# Substitutions in a nanobody against 8-oxo-dGTP diphosphatase

The target is 8-oxo-dGTP diphosphatase from a Planctomycetales bacterium.

Target sequence: MSEPTRIGIAVVEHHGRFLVGRRGTDASLAGKAEFPGGKALPTESPAEAARRECEEETGLPVRIAAAYPTHVEAYEHDTVELHFFACELTQPSDDPCPEPLPPFRWVTRAELAELDFPSGNRHLLRFLTAATQIRQATDSPS

Starting nanobody, numbered sequentially along the chain: DVQLQESGGGLVQAGGSLRLSCAASGSLSDFYSVGWWRQAPGKEREFVARIFRSGNTYLADSVKGRFTISIDSAENTLALQMNRLKPEDTAVYYCFAHKGQIYWGQGTQVTVSS

Here is the predicted structure of the unmutated complex.
């Protein structure tokens, strides 16, 4: 059996919003929401892949702030390791949400809870959106 | 510096097809992604299609199923095949490349008559 495919994923939060795109029409999970990310090159760590893929895909440079737990997804012909990283924009910004390249956009935490992500993201999304449910008695019920 | 030049624009009747091409002064494989935007008179520039170095593609909802984006590596050209054209597709079409900076071509006019 081959070694697992290692995927680095950038979870970018800025001013309470998250950087999210859509999977392309040629992908097996076409149309689903996704965070920036991609396969780690043989010579890079998943954290390096997350940072690199974020800039390449969205045009926004980031730094790694922390790691979330890794999720392993087993498929018929492959095992995929999903490495999620909390990321922060590195550019100084007077703009609350600098514009990313399409199809990426900034979404609120409440929107994040409603988007249709691949199943491998389920634990991360539950963690990211738990604060929204706690705040429902104030301004922004979720 | 990167130079991009579009070609293949013109006048076509609704329902017709056109194929746009974009030539780059450097290798297209050196960019993170390349693609197409368009601007109709009096409107803001609108995303059309993007192809990443990985080969993954993304098309705007307004053109899905009608347009196809591709790279010819041997000719070092980016193409946009536009089928079932509508008058709403009338615009100047710009080639676009991303490699840390964003580069634009000068544009080619596409006019779709009803």
């Amino acid at each position: 059996m081959s070694e697992p495919t290692r995927i680095g994923i950038a979870v970018v939060e800025h001013h309470g919003r998250f950087l999210v795109g859509r999977r392309g029409t040629d992908a097996s999970l076409a149309g689903k929401a996704e965070f920036p990310g991609g396969k780690a090159l043989p010579t890079e760590s998943p954290a390096e892949a997350a940072r690199r893929e974020c800039e390449e895909e969205t045009g926004l440079p980031v730094r790694i702030a922390a790691a979330y737990p890794t999720h392993v997804e087993a498929y018929e012909h492959d095992t995929v390791e999903l490495h999620f990283f909390a990321c922060e924009l590195t550019q100084p910004s007077d703009d609350p949400c600098p514009e990313p390249l399409p199809p990426f956009r900034w979404v609120t935490r409440a929107e994040l809870a409603e988007l249709d992500f691949p199943s491998g993201n389920r634990h991360l999304l539950r963690f990211l959106t738990a604060a929204t449910q706690i705040r429902q008695a104030t301004d922004s019920p979720s | 510096d990167v130079q991009l030049q579009e070609s293949g624009g013109g006048l076509v009747q609704a329902g017709g097809s056109l194929r746009l091409s974009c030539a780059a002064s450097g290798s297209l494989s050196d960019f993170y992604s390349v693609g197409w935007w368009r601007q109709a008179p009096g409107k803001e520039r609108e995303f059309v299609a993007r192809i990443f170095r990985s080969g993954n593609t993304y098309l705007a909802d307004s053109v899905k199923g009608r347009f196809t984006i591709s790279i010819d590596s041997a000719e070092n050209t980016l193409a946009l095949q536009m089928n079932r054209l509508k008058p709403e597709d009338t615009a100047v079409y710009y080639c676009f490349a991303h490699k840390g900076q964003i580069y634009w071509g000068q544009g080619t006019q596409v006019t779709v008559s009803s």

All structures and binding effects here are computed, not measured.

## 1. Phe52→Ser/His98→Phe

The binder's Phe52, in CDR2, rests against target Glu57. Its His98, in CDR3, hydrogen-bonds to the backbone of target Glu55 and Glu56 and touches Leu101. Predicted binding improves after these substitutions, and this design becomes the parent sequence.

Ser52 hydrogen-bonds to Glu57, while Phe98 lies against target Gly59 and Leu101. Binder Ser54 and Asn56 gain hydrogen bonds to target Glu53 and Glu57 respectively, although binder Arg50 loses its bond to the Glu56 backbone. A small serine may let CDR2 settle against the acidic helix, and phenylalanine suits a leucine neighbor, but their contributions cannot be separated.

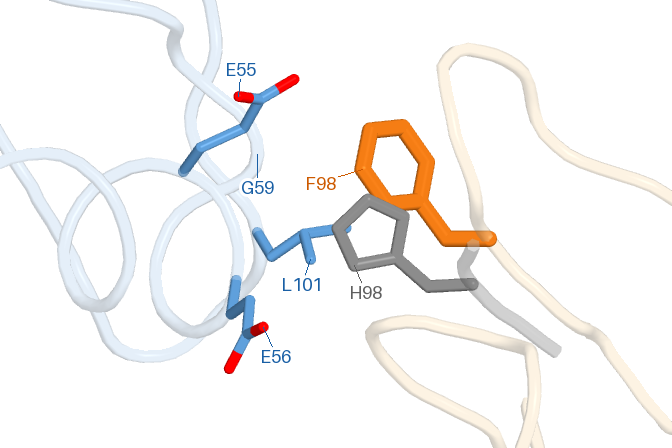
His98→Phe beside target Glu55, Glu56, Gly59 and Leu101, with the old side chain gray, the new one orange and target residues blue. In every panel, a dashed line is a polar contact in that particular model; the text counts only contacts that most of the models share.

## 2. Arg53→Lys/Asn56→His/Phe98→Ser

In CDR2, Arg53 forms a salt bridge with target Glu56, and Asn56 hydrogen-bonds to Glu57. Binder Phe98 covers target Gly59 and Leu101. This design is predicted to bind more loosely than the parent sequence.

His56 keeps the hydrogen bond, but Lys53 touches Glu56 without a salt bridge, and Ser98 hardly reaches Leu101. Weaker charge pairing or lost nonpolar contact could each be responsible.

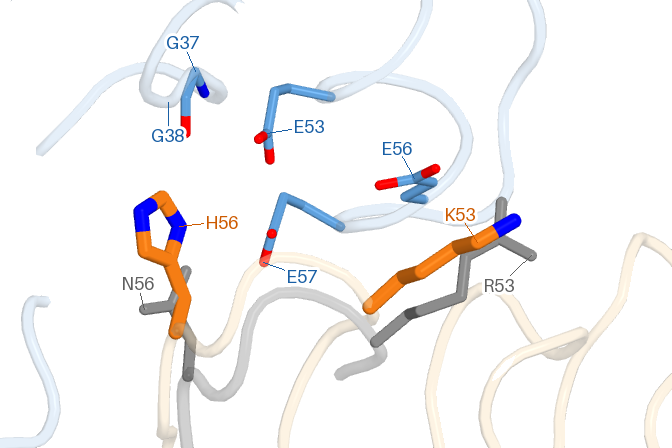
Asn56→His and Arg53→Lys near target Glu53, Glu56 and Glu57.

## 3. Tyr32→Asn/Tyr58→Asn

Tyr32, in CDR1, leans on target Glu55 and Glu56. Tyr58, in CDR2, hydrogen-bonds to target Glu57 and sits against Pro103 and Phe104. After these substitutions, predicted affinity is much lower.

No reliable bound arrangement emerges. Asparagine is probably too short and polar to replace the broad surface of at least one of these rings.

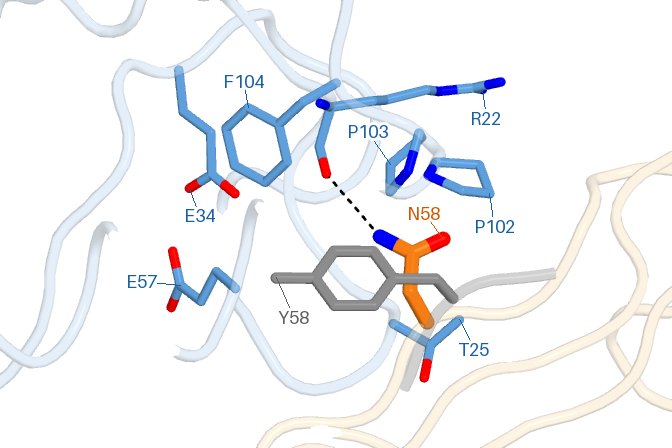
Tyr58→Asn with target Glu57, Pro102, Pro103 and Phe104.

## 4. Arg53→Glu/Ser54→Asn/Thr57→Gln

Within CDR2, Arg53 pairs with target Glu56, Ser54 hydrogen-bonds to target Glu53, and Thr57 grazes Gly24 and Thr25. Modelled binding deteriorates sharply.

The binder's placement becomes uncertain. Reversing its charge beside a row of target glutamates plausibly turns attraction into repulsion, though the other substitutions may contribute.

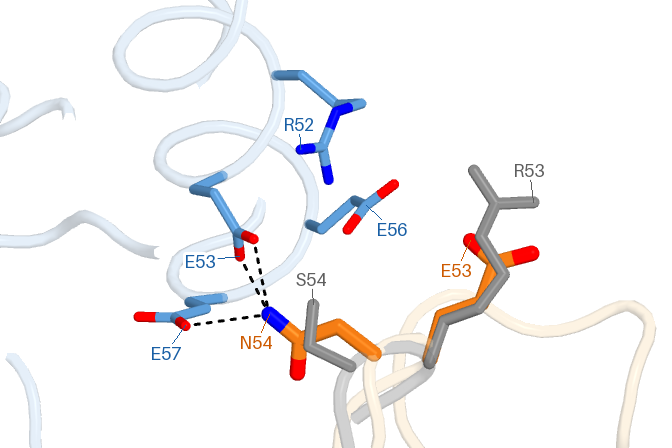
Ser54→Asn and Arg53→Glu facing target Arg52, Glu53, Glu56 and Glu57.

## 5. Arg53→Ile/Thr57→Gly

Binder Arg53 supplies the salt bridge to target Glu56, while binder Thr57 only brushes Gly24 and Thr25. This variant is expected to hold the target more loosely.

Ile53 still touches Glu56 but cannot pair with its charge, and Gly57 makes marginal contact with Thr25. As in design 2, the salt bridge is gone, which is a likely cost. Glycine may also loosen the loop.

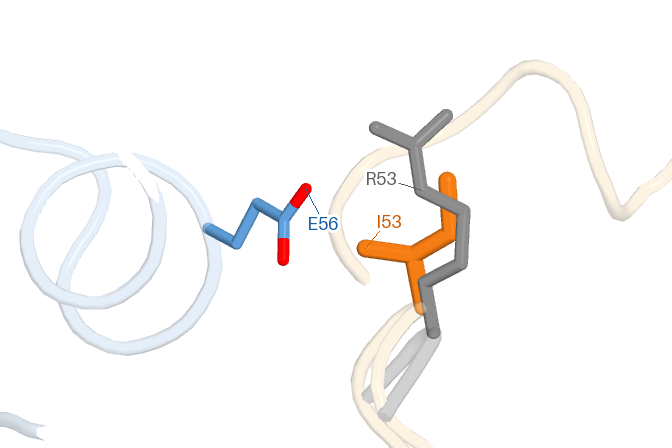
Arg53→Ile next to target Glu56.

## 6. Ser52→His/Ser54→Thr

These CDR2 serines hydrogen-bond to the target's helix, Ser52 to Glu57 and Ser54 to Glu53. With both replaced, computed affinity is far lower.

The complex has no dependable predicted structure. Both new side chains can form hydrogen bonds, so their extra bulk or different geometry may be the difficulty.

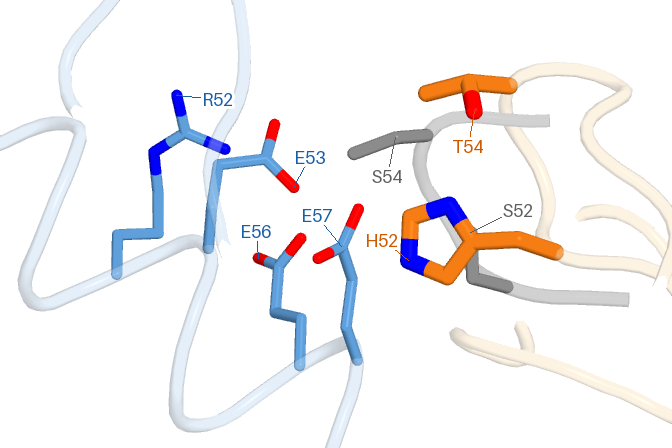
Ser52→His and Ser54→Thr alongside target Arg52, Glu53, Glu56 and Glu57.

## 7. Ser54→His/Thr57→Tyr

Binder Ser54 bonds to target Glu53, and binder Thr57 lies at the fringe of the interface by Gly24 and Thr25. Predicted binding deteriorates greatly.

His54 hydrogen-bonds to target Arg52 and Glu56 instead, and Tyr57 rests on Thr25. These contacts do not readily explain so large a drop, although the original bond to Glu53 may matter.

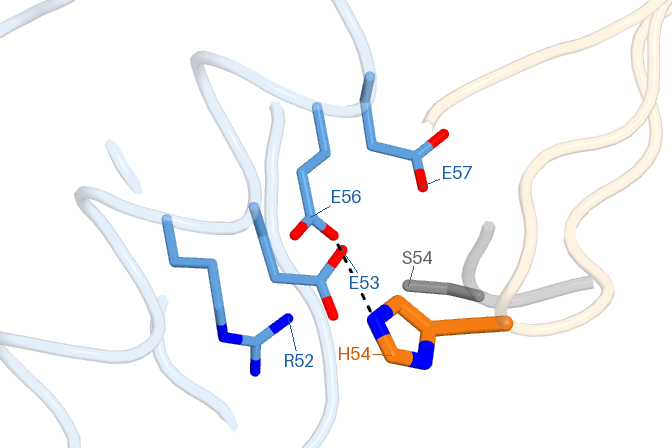
Ser54→His among target Arg52, Glu53, Glu56 and Glu57.

## 8. Tyr32→Phe/Tyr58→Ile

Binder Tyr32 contacts target Glu55 and Glu56, while Tyr58 spans Glu57, Pro103 and Phe104. The resulting nanobody is predicted to bind much more loosely.

It finds no convincing position on the target. Branched isoleucine may substitute poorly for a flat ring, or the binder may need the Tyr32 hydroxyl beside the glutamates.

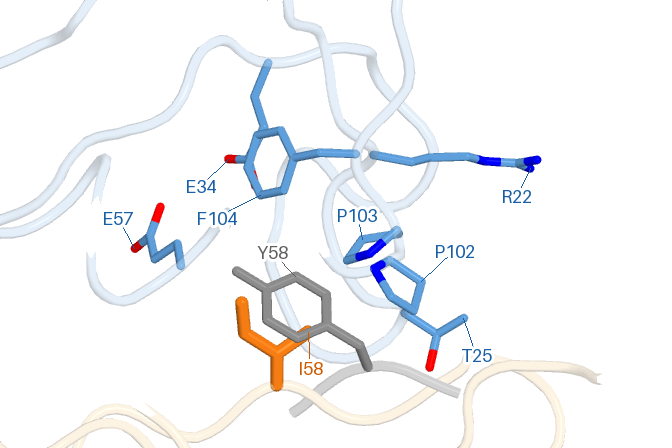
Tyr58→Ile near target Glu57, Pro102, Pro103 and Phe104.

## 9. Tyr32→Val/Asn56→Asp/Leu59→Lys

Binder Tyr32 lies against target Glu55 and Glu56. In CDR2, Asn56 hydrogen-bonds to Glu57 and Leu59 touches target Thr25. After these changes, expected affinity is far lower.

The predicted docking is unreliable. Valine removes the ring, and aspartate replaces a hydrogen-bond donor with a negative charge beside a glutamate. Either could be costly, and the role of Lys59 is unknown.

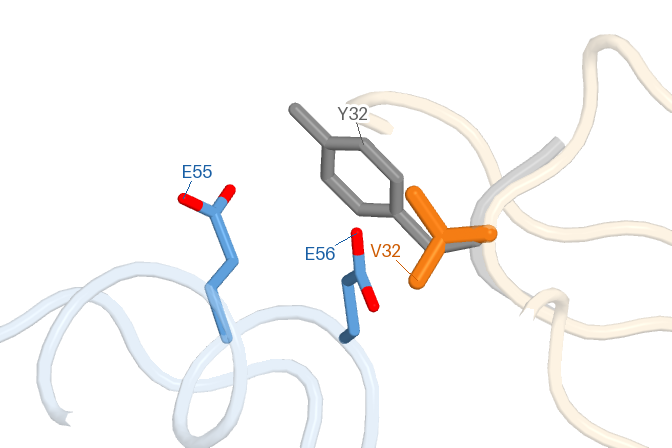
Tyr32→Val beside target Glu55 and Glu56.

## 10. Tyr58→Phe/Leu59→Ile/Phe96→Met

Binder Tyr58 hydrogen-bonds to target Glu57 and contacts Pro103 and Phe104. Leu59 touches target Thr25, and Phe96, in CDR3, skims Leu101. Modelled binding improves, and this design becomes the parent sequence.

Phe58 lies against Glu57, Pro103 and Phe104, and the binder's framework Phe47 gains contact with Pro103. Ile59 scarcely meets target Gly24, Met96 has no consistent partner, and Ser52 loses its hydrogen bond to Glu57. Better aromatic packing around Pro103 may outweigh the lost hydrogen bonds, though no substitution is tested alone.

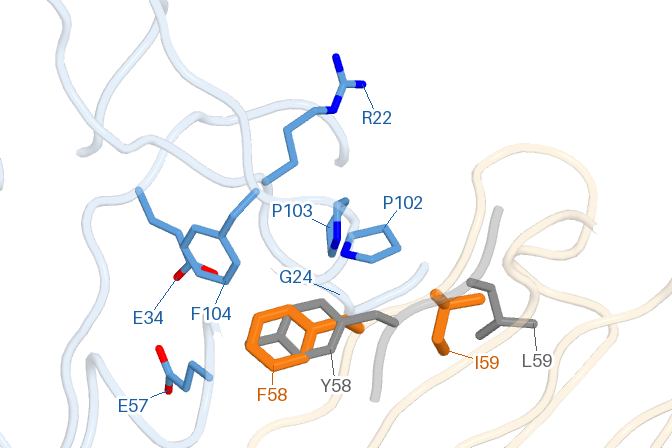
Tyr58→Phe and Leu59→Ile with target Gly24, Glu57, Pro103 and Phe104.

## 11. Arg50→Leu/Ser52→Tyr/Phe58→Thr

Arg50, in CDR2, hydrogen-bonds to the backbone of target Glu57 and Pro102 and lies along Leu101. Binder Ser52 now only grazes Glu56 and Glu57, while Phe58 covers Glu57, Pro103 and Phe104. This combination is predicted to bind far more loosely.

No trustworthy complex results. Leucine cannot reproduce arginine's hydrogen bonds between helix and loop, threonine lacks a ring, and tyrosine may crowd the helix.

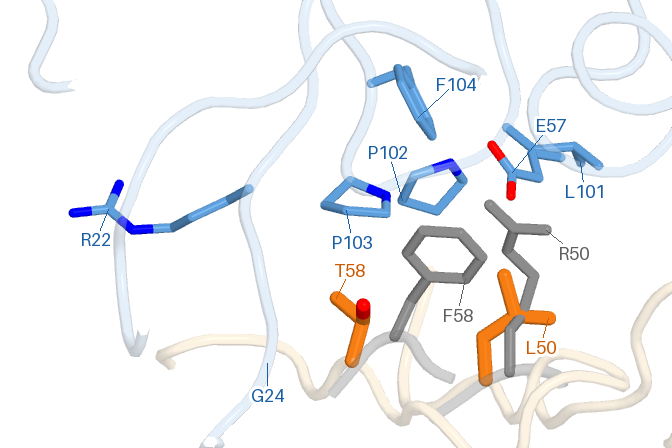
Phe58→Thr and Arg50→Leu near target Glu57, Leu101, Pro102, Pro103 and Phe104.

## 12. Ser33→Leu/Arg53→Asn

Ser33, in CDR1, lightly touches target Glu56 and Leu101, and binder Arg53 forms its salt bridge with Glu56. Following these substitutions, computed affinity is much lower.

The binding mode is unresolved. Asparagine removes the positive charge, and leucine may not fit the space that serine occupied.

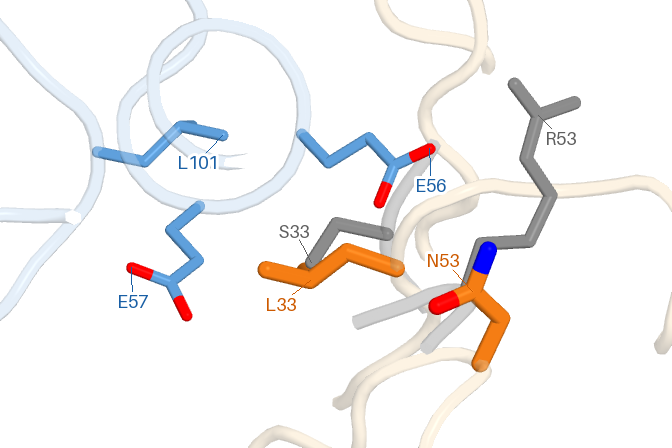
Ser33→Leu and Arg53→Asn with target Glu56, Glu57 and Leu101.

## 13. Phe58→Glu/Ile59→Met

Binder Phe58 sits against target Glu57, Pro103 and Phe104, whereas Ile59 only brushes Gly24. Predicted binding deteriorates steeply.

The nanobody cannot be placed with confidence. Glutamate is the likelier cause, since it brings negative charge to a nonpolar patch bordered by Glu57.

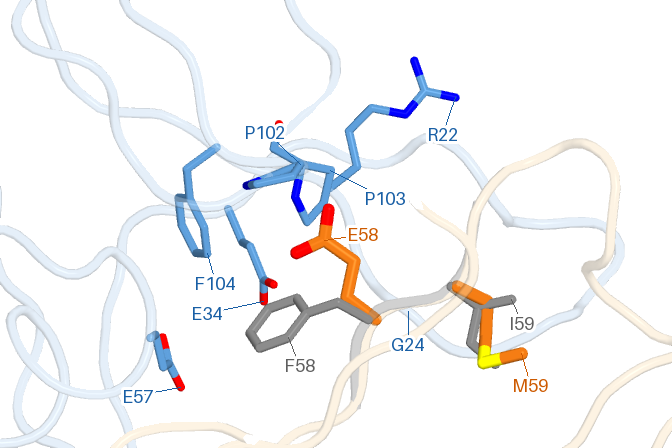
Phe58→Glu and Ile59→Met, overlaid on the earlier design's pose, near target Gly24, Glu57, Pro103 and Phe104.

## 14. Ser52→Phe/Phe58→Tyr/Ile59→Leu

These substitutions restore the starting CDR2. In the parent sequence, Ser52 skims target Glu56 and Glu57, Phe58 contacts Glu57, Pro103 and Phe104, and Ile59 grazes Gly24. The design is expected to bind much more loosely.

Phe52 rests on Glu57, Tyr58 now contacts target Arg22, Arg23, Gly24 and Pro103, and Leu59 has no stable partner. Binder Arg50 regains its bond to the Glu56 backbone, but the Ser54 bond to Glu53, the Tyr32 contact with Glu55 and the Phe47 contact with Pro103 disappear. The bulky Phe52 may hold the loop away from the helix, undoing the fit seen in design 1.

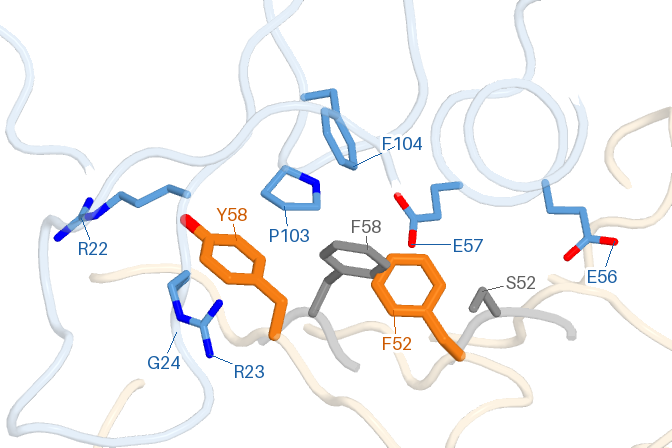
Phe58→Tyr and Ser52→Phe with target Arg22, Arg23, Gly24, Glu57 and Pro103.

## 15. Ser54→Asp/Phe58→Leu

Binder Ser54 hydrogen-bonds to target Glu53, and Phe58 lies on Glu57, Pro103 and Phe104. After this pair of substitutions, predicted affinity is far lower.

No credible bound structure appears. Aspartate would probably repel Glu53, and leucine keeps nonpolar character without the flat aromatic face.

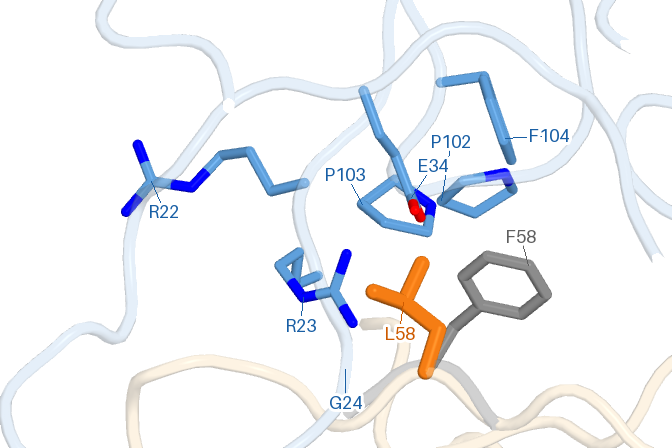
Phe58→Leu, overlaid on the earlier design's pose, near target Arg22, Pro102, Pro103 and Phe104.

## What the target wants from a binder

Design 10 is the best overall, with a confidently modelled interface and better predicted binding than the starting nanobody. It carries Phe52→Ser/Tyr58→Phe/Leu59→Ile/Phe96→Met/His98→Phe.

Final sequence: DVQLQESGGGLVQAGGSLRLSCAASGSLSDFYSVGWWRQAPGKEREFVARISRSGNTFIADSVKGRFTISIDSAENTLALQMNRLKPEDTAVYYCMAFKGQIYWGQGTQVTVSS

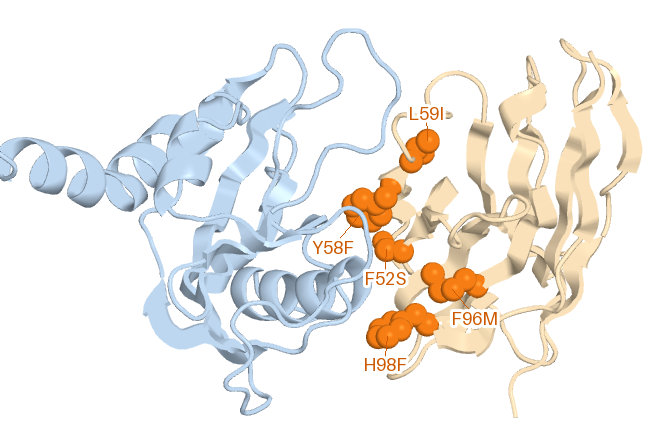
The final complex, with the target pale blue, the binder pale orange and side chains that differ from the start as orange spheres.

Against the target's acidic helix, the predictions favor positive charge and compact hydrogen-bond donors. Binder Arg53 pairs with Glu56, Ser54 bonds to Glu53, and Asn56 bonds to Glu57. Tyr32 lies on Glu55 and Glu56, a small serine seems preferred at binder position 52, and Arg50 links the helix to the target's Pro102 loop.

Along that loop, from Leu101 to Phe104, the predictions favor aromatic side chains: binder Phe58 and Phe98, supported by framework Trp37 and Phe47. Farther out, binder Asp61 forms a salt bridge with target Arg22.

The predictions disfavor acidic residues at binder positions 53, 54, 56 and 58, larger side chains at 52 and 54, replacing Tyr32 or Arg53, and losing the ring at 58. Because every design combines substitutions, each of these preferences remains an inference.